User: What surface does this minibinder cover on its target, a redox protein from Synechococcales?

Target sequence: MTRISCRYEGDLHCSAEHGPSGVAVHTDAPPDHDGRGESFSPTDLLATALGTCILTVMGITAKRRNWSVTDATASVEKVMSQTGARRIDTLRVLITLPQGLSEDQVQLFKRVAYDCPVKRNLEPSMSIDLIWC

Starting binder, 69 residues: GYSERTREFLKDFMAVEEELHRRRANGEDAYEVRFDFMMDAFDIMDKYGKDNPEIYKMFDKMFDEVMAQ

In silico complex, binder last:
């Protein structure tokens, strides 16, 4: 079990400490929700979790198969709902793979990305689009 | 048609799928079992599929059927 300790610091800013490592992240409310946009918003952290989960499962795959996925990137666009309850409507992820991968390497990376745990948890509640470059 | 290479591919793929089902029946973690299946299945694809469109097509169909279970 991993414990994360969150604290309200005032002015719509929070901190969250990862118990095992002591590493902290900081949040601010987005400007369209009375914040100053000085850091990640809470929903930005969901988008971040998706992008990094995809890269992580590809990294684990590359390590197990003695391949390289060095310099892979994930650019995540977060689209908020326009009607109804405020929520994430769509996360769109542009994934760039390094040059020189074989066709079967690319196919395995795609398949592990589509099955990543964060996508599985988020997808019932929002649309997730993966775009490969 | 089915070459010896294709028949060996099918035999090896079925063995990996049987291992997936065995681990599920033993109550192992669902994500870990799926992830290891993907690694093992692509090892088989690496072994048999290079420059073989028939095996690629069969693999895609069989792989997606297993992942949908």
């Amino acid at each position: 079990m991993t414990r994360i300790s969150c604290r309200y610091e005032g002015d719509l800013h929070c901190s969250a400490e990862h118990g095992p490592s002591g590493v902290a992240v900081h949040t601010d409310a987005p400007p369209d929700h009375d914040g100053r946009g000085e850091s990640f918003s809470p929903t930005d952290l969901l988008a971040t979790a998706l992008g990094t989960c995809i890269l992580t499962v590809m990294g684990i795959t590359a390590k197990r198969r003695n391949w390289s996925v060095t310099d892979a990137t994930a650019s995540v666009e977060k689209v908020m709902s326009q009607t109804g309850a405020r929520r994430i409507d769509t996360l769109r992820v542009l994934i760039t793979l390094p040059q020189g991968l074989s066709e079967d390497q690319v196919q395995l990376f795609k398949r592990v990305a589509y099955d990543c745990p964060v996508k599985r948890n988020l997808e019932p509640s929002m649309s997730i689009d993966l775009i490969w470059c | 048609g089915y070459s010896e290479r294709t028949r060996e591919f099918l035999k090896d793929f079925m063995a990996v799928e049987e291992e997936l089902h065995r681990r599920r029946a033993n109550g192992e973690d669902a994500y870990e079992v799926r992830f290891d299946f993907m690694m093992d299945a692509f090892d088989i694809m690496d072994k048999y599929g290079k420059d073989n469109p028939e095996i690629y097509k069969m693999f895609d169909k069989m792989f997606d059927e297993v992942m949908a279970q």

Reply: It covers a mostly helical patch. The target's Ile60, Leu108, Val112 and Pro117 offer nonpolar surface, set among its charged Arg64, Arg65, Asp104, Arg111, Asp115 and Arg120. The binder meets them with its second and third helices. All structures and binding changes here are computed from modelled interfaces, and none is measured. Each round edits the template, the best binder so far, and is compared with it.

User: What do methionine 38 to tyrosine and methionine 67 to arginine do together?

Reply: The variant is predicted to bind more weakly. In the template, Met38 on helix 2 rests against the target's Arg111, Val112 and Asp115, while Met67 on helix 3 only grazes Asp115. The variant has no reliable placement. A rigid ring may fit poorly where flexible methionine sits, but the two edits cannot be separated.

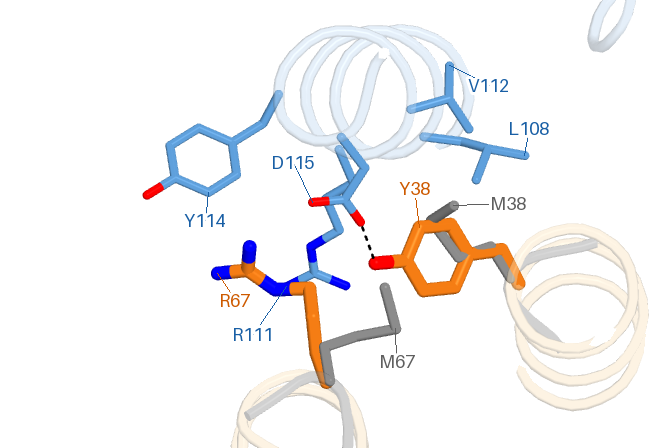
Methionine 38 to tyrosine and methionine 67 to arginine, with old side chains gray, new ones orange, and target residues including Arg111, Val112 and Asp115 blue. Each close-up shows one of several predicted models, with close polar atoms joined by dashes; the description keeps to bonds found in a majority of the models.

User: And arginine 34 to tryptophan with phenylalanine 42 to tryptophan?

Reply: This is a poorer predicted binder. On helix 2, Arg34 forms a salt bridge with the target's Asp115, and Phe42 lies against the target's Gln107, Leu108 and Arg111. Where the tryptophans settle is uncertain, so lost charge, added bulk or both could be responsible.

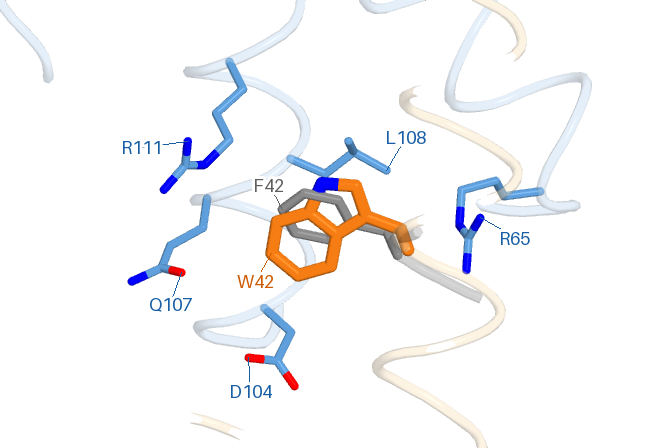
Phenylalanine 42 to tryptophan, near the target's Gln107, Leu108 and Arg111.

User: What about arginine 34 to alanine alone?

Reply: It is predicted to bind worse. No dependable pose emerges, but alanine cannot supply the salt bridge to the target's Asp115. That pairing seems worth keeping even though it puts the binder's arginine near a like charge, the target's Arg120.

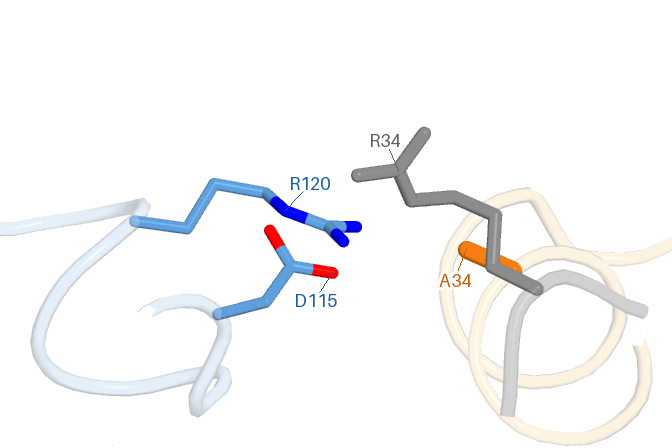
Arginine 34 to alanine, with the target's Asp115 and Arg120.

User: How does phenylalanine 35 to glutamate fare?

Reply: The design is inferior by the score. Phe35, on helix 2, touches the target's Ile60, Arg64 and Val112. Glutamate's contacts are unresolved, though a charged group is probably a poor partner for isoleucine and valine, even with an arginine nearby.

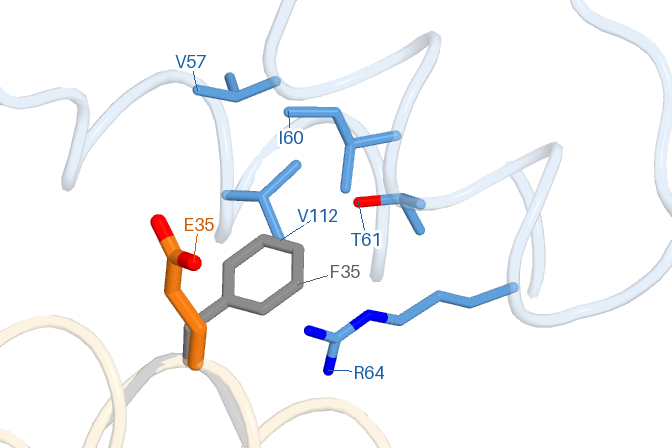
Phenylalanine 35 to glutamate, overlaid on the template's pose beside the target's Ile60, Arg64 and Val112.

User: What happens with methionine 39 to phenylalanine?

Reply: Weaker binding is predicted. Met39, also on helix 2, fits among the target's Thr61, Arg65 and Leu108, and its backbone takes a hydrogen bond from that arginine. The variant cannot be placed with confidence. Perhaps a flat ring cannot follow the space that methionine bends through.

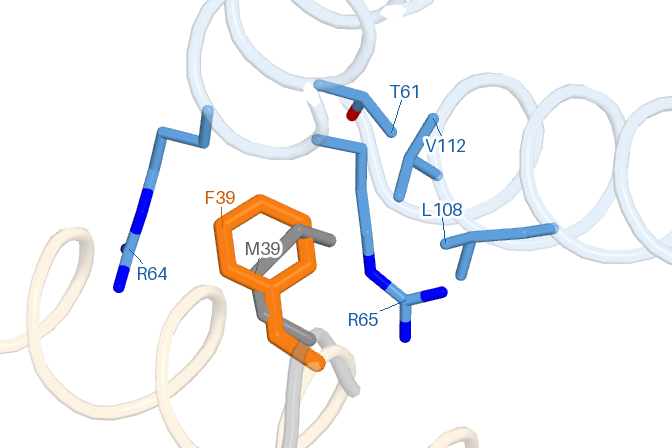
Methionine 39 to phenylalanine, among the target's Thr61, Arg65 and Leu108.

User: And phenylalanine 42 to arginine?

Reply: That makes a poorer predicted binder. It removes the ring that meets the target's Gln107, Leu108 and Arg111, and the new arrangement is unclear. A positive charge may also be unwelcome near the target's Arg65 and Arg111.

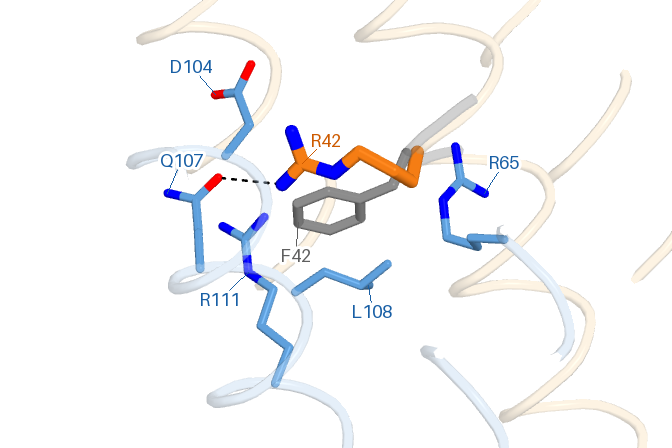
Phenylalanine 42 to arginine, with the target's Arg65, Leu108 and Arg111.

User: What does aspartate 43 to glutamate change?

Reply: Predicted binding is about the same, and the template stays. Asp43 on helix 2 has a salt bridge to the target's Arg65, whereas the longer glutamate only brushes it. The hydrogen bond from that arginine to the binder's Met39 backbone also goes. The contacts do not explain why these losses cost so little.

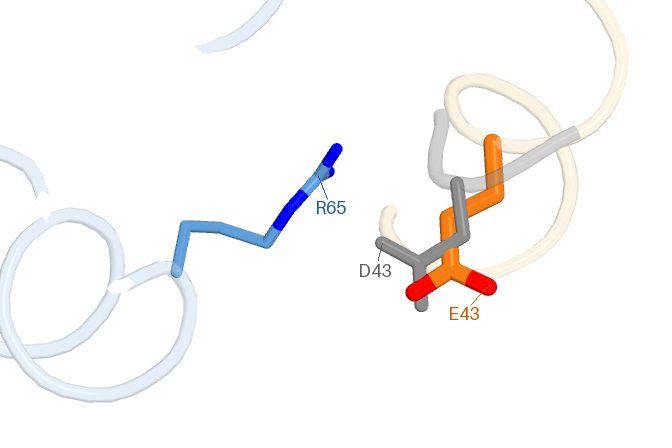
Aspartate 43 to glutamate, beside the target's Arg65.

User: How about phenylalanine 42 to isoleucine?

Reply: It is predicted to bind worse, and its pose is uncertain. Isoleucine is nonpolar but short and branched, so it probably cannot span the target's Gln107, Leu108 and Arg111 as the ring does.

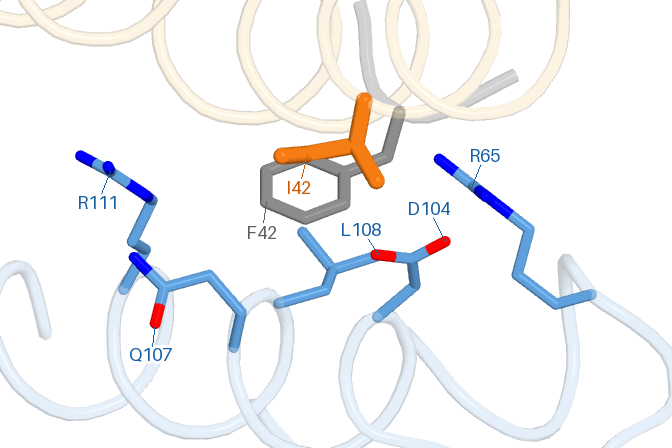
Phenylalanine 42 to isoleucine, near the target's Gln107, Leu108 and Arg111.

User: And phenylalanine 42 to tyrosine?

Reply: This variant is predicted to bind far more tightly and becomes the template. The ring stays against the target's Leu108 and Arg111, and the side chain now hydrogen bonds to Gln107 and Arg111. The Tyr42 backbone also bonds to the target's Arg65, and the binder's Asp60 gains a hydrogen bond to Gln107. Tyrosine appears to suit a site that combines nonpolar surface with polar groups within reach of a hydroxyl.

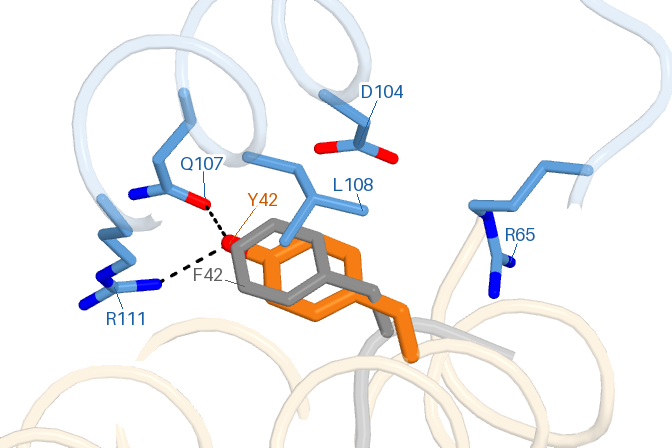
Phenylalanine 42 to tyrosine, with the target's Arg65, Gln107, Leu108 and Arg111.

User: What about tyrosine 31 to arginine with methionine 39 to phenylalanine?

Reply: The pair is far inferior by the score. In the template, Tyr31 on helix 2 leans on the target's Pro117, and Met39 contacts the target's Thr61, Arg64, Arg65 and Leu108. Neither replacement has a trustworthy position. Phe39 is unfavorable alone in an earlier round, so Arg31's share of the loss is unknown.

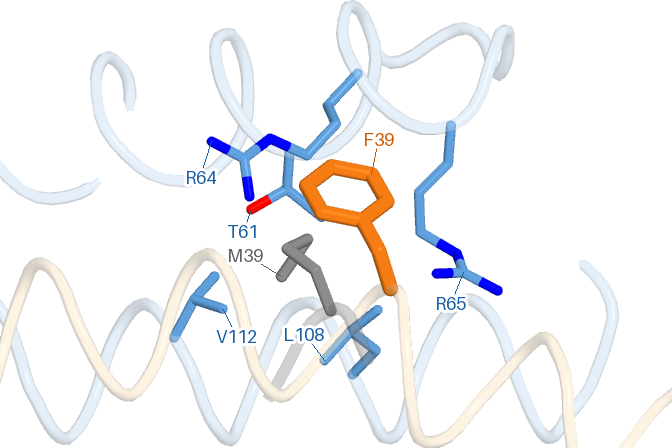
Methionine 39 to phenylalanine, overlaid on the template's pose near the target's Thr61, Arg64, Arg65 and Leu108.

User: How does arginine 34 to tyrosine do?

Reply: It is predicted to bind far worse, with no settled pose. Like alanine and tryptophan, tyrosine offers no positive charge to the target's Asp115, which suggests that size alone cannot replace the salt bridge.

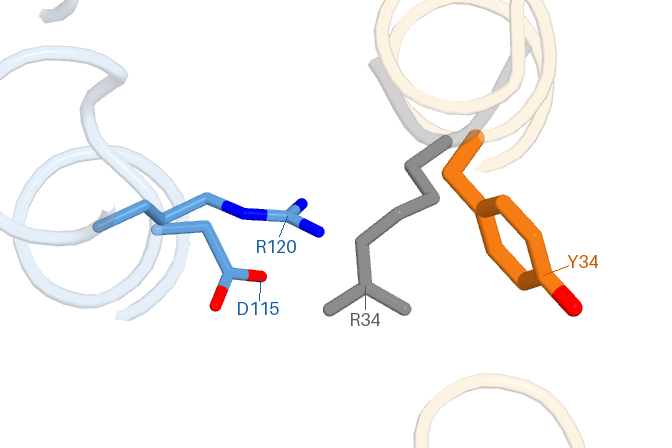
Arginine 34 to tyrosine, beside the target's Asp115 and Arg120.

User: And alanine 30 to glutamate with tyrosine 56 to arginine?

Reply: The result is a better predicted binder, and both edits enter the template. On helix 3, Tyr56 hardly reaches the target's Asp104, but Arg56 forms a salt bridge with it. Position 30, on helix 2, has no lasting target contact before or after. The new charge pair is a plausible explanation, though neither edit is tested alone.

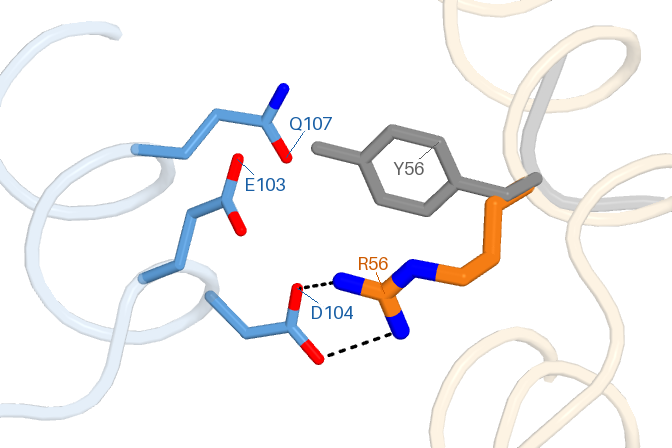
Tyrosine 56 to arginine, with the target's Glu103, Asp104 and Gln107.

User: What comes of tyrosine 31 to tryptophan?

Reply: Tighter binding is predicted, so this edit is carried forward too. Trp31 keeps the contact with the target's Pro117 and adds a hydrogen bond to the backbone of the target's Asp115. The indole likely serves both purposes, offering a broad face to proline and an NH to a backbone carbonyl.

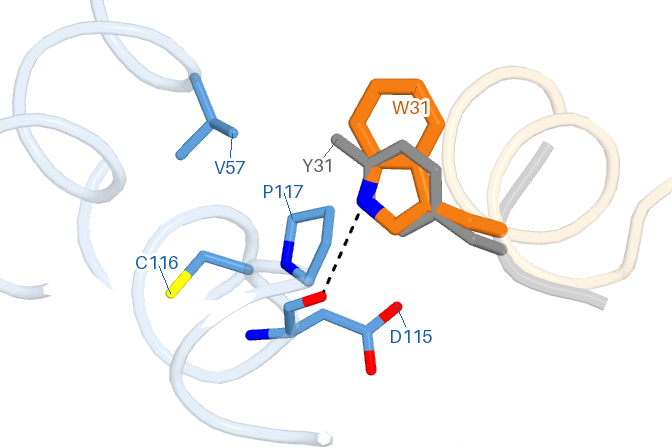
Tyrosine 31 to tryptophan, near the target's Val57, Asp115, Cys116 and Pro117.

User: What about methionine 38 to glutamine with methionine 39 to glycine?

Reply: This is a far poorer predicted binder. Gln38 still meets the target's Arg111 and Val112 but leaves Asp115. Gly39 keeps the backbone bond to the target's Arg65 while losing all of methionine's packing. Elsewhere, the binder's Tyr42 and Asp60 lose their hydrogen bonds to the target's Gln107, and the binder's Asp46 its salt bridge to Arg65. Together the edits seem to loosen the neighboring interface.

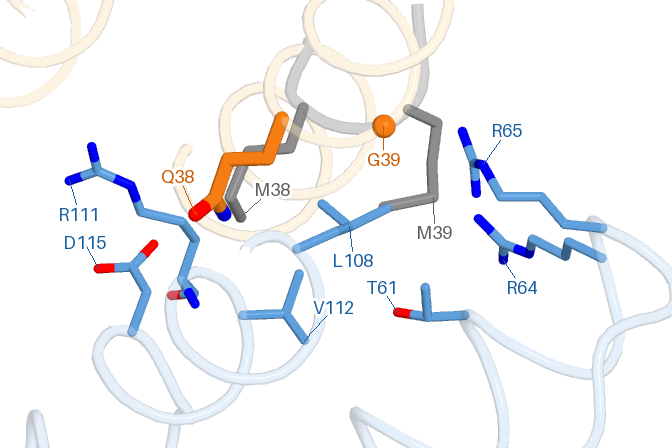
Methionine 38 to glutamine and methionine 39 to glycine, with the target's Arg65, Arg111, Val112 and Asp115.

User: And methionine 39 to leucine?

Reply: It is predicted to bind far more weakly. Leu39 retains contact with the target's Arg64 and Leu108 and the backbone bond to Arg65, but its side chain no longer lies against the target's Thr61 or Arg65. A new contact between the binder's Phe35 and Arg64 does not compensate. Given the phenylalanine result, the site appears to favor a long, unbranched chain.

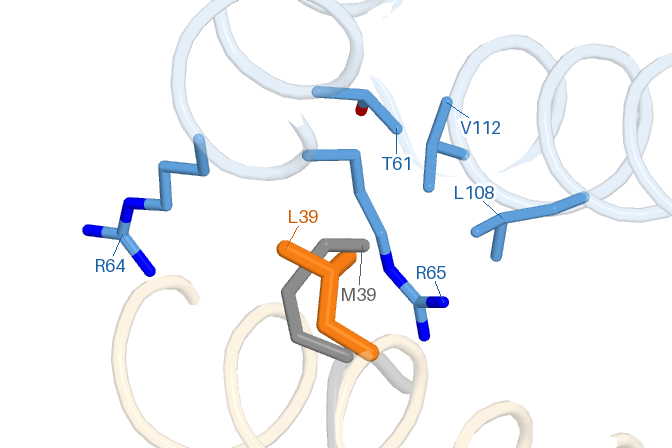
Methionine 39 to leucine, among the target's Thr61, Arg64, Arg65 and Leu108.

User: How do arginine 34 to glutamine and phenylalanine 63 to tyrosine fare?

Reply: The design is far inferior by the score. Gln34 trades the salt bridge with the target's Asp115 for a hydrogen bond to the target's Arg120. At binder position 63, on helix 3, either ring rests on the target's Arg111. The missing bridge fits the other results at position 34, but an effect of Tyr63 cannot be excluded.

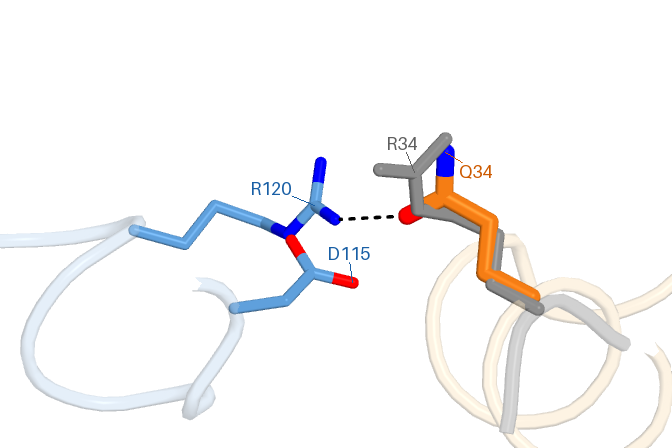
Arginine 34 to glutamine, with the target's Asp115 and Arg120.

User: What does methionine 38 to leucine do?

Reply: The variant is predicted to bind far worse. Leu38 stays against the target's Arg111 and Val112 but exchanges Asp115 for Leu108, while the binder's Phe35 picks up the target's Arg64. Methionine's reach toward Asp115 may matter, although such modest shifts do not readily explain so large a loss.

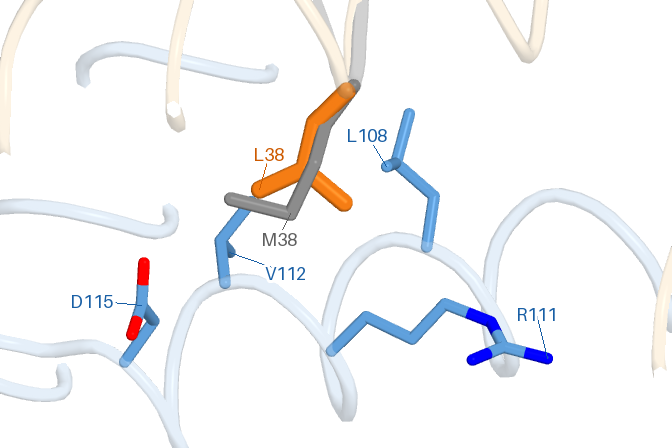
Methionine 38 to leucine, near the target's Leu108, Arg111, Val112 and Asp115.

User: And phenylalanine 35 to leucine?

Reply: Far weaker binding is predicted. Leu35 keeps the target's Val112 but loses Ile60. The binder's Trp31 now touches the target's Val57 and Ile60, and its Glu32 pairs with the target's Arg64. However, the binder's Met39 parts from Leu108, Tyr42 loses its hydrogen bond to Gln107, and Asp46 loses its bridge to the target's Arg65. The smaller side chain may let helix 2 shift at the expense of contacts farther along.

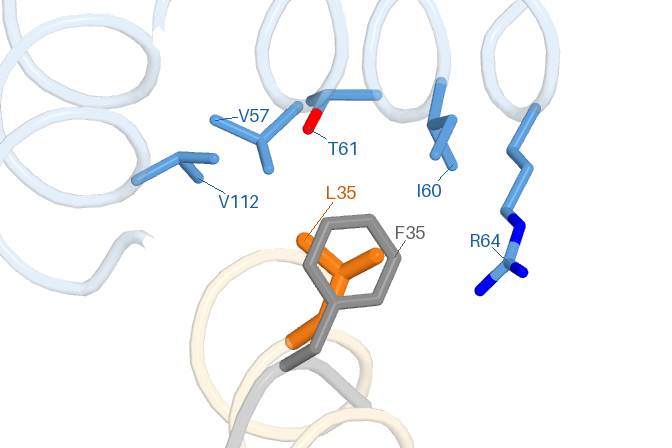
Phenylalanine 35 to leucine, with the target's Val57, Ile60, Arg64 and Val112.

User: What about tyrosine 42 to phenylalanine?

Reply: It gives a poorer predicted binder. The ring still sits against the target's Gln107, Leu108 and Arg111, but the hydrogen bonds to Gln107 and Arg111 disappear, as does the one between the binder's Asp60 and Gln107. With the packing preserved, this points to the hydroxyl as tyrosine's advantage.

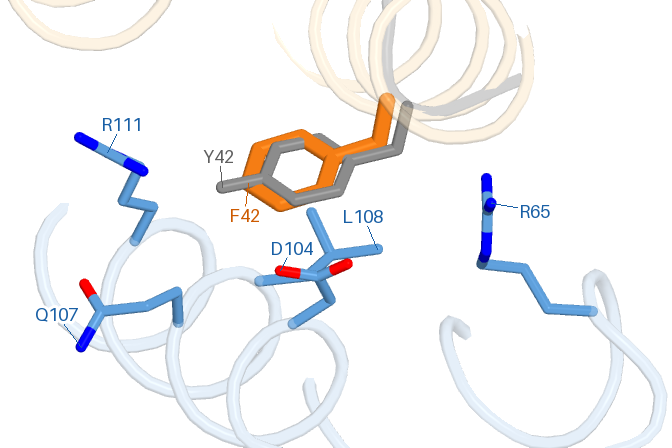
Tyrosine 42 to phenylalanine, beside the target's Gln107, Leu108 and Arg111.

User: Which design is best overall?

Reply: It is the template carrying alanine 30 to glutamate, tyrosine 31 to tryptophan, phenylalanine 42 to tyrosine and tyrosine 56 to arginine. It is predicted to bind far more tightly than the start, and its interface is modelled with confidence.

Final sequence: GYSERTREFLKDFMAVEEELHRRRANGEDEWEVRFDFMMDAYDIMDKYGKDNPEIRKMFDKMFDEVMAQ

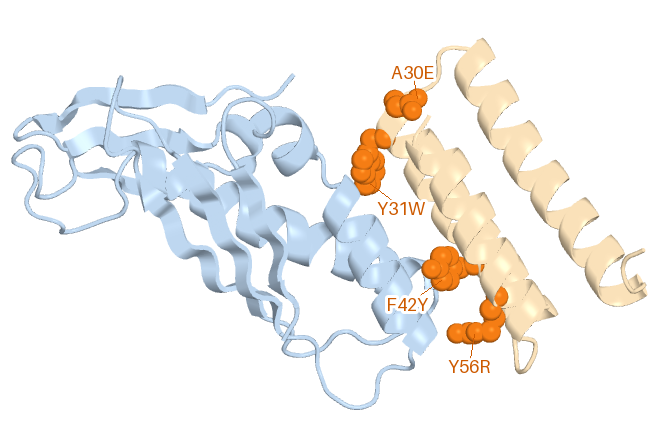
The whole final complex, with the target pale blue, the binder pale orange and side chains that differ from the start as orange spheres.

User: So what does this target want from a binder?

Reply: On the binder's helix 2, the predictions favor rings that both pack and hydrogen bond: tyrosine at 42 for the target's Gln107, Leu108 and Arg111, and tryptophan at 31 for its Pro117 and Asp115 backbone. Between them, they favor phenylalanine at 35 and flexible methionines at 38 and 39.

Around this core, the preferred design matches charges. Its Arg34 pairs with the target's Asp115 and its Arg56 with Asp104, though the benefit of Arg56 is less certain. Its aspartates at 36, 43, 46, 60 and 64 face target arginines. Of these, only 43 is varied, and it tolerates glutamate.

The predictions argue against removing the positive charge at 34, putting glutamate at 35, using arginine or isoleucine at 42, or placing phenylalanine at 39. They also warn against treating nonpolar residues as interchangeable, since even leucine at 35, 38 or 39 brings a large loss in predicted binding.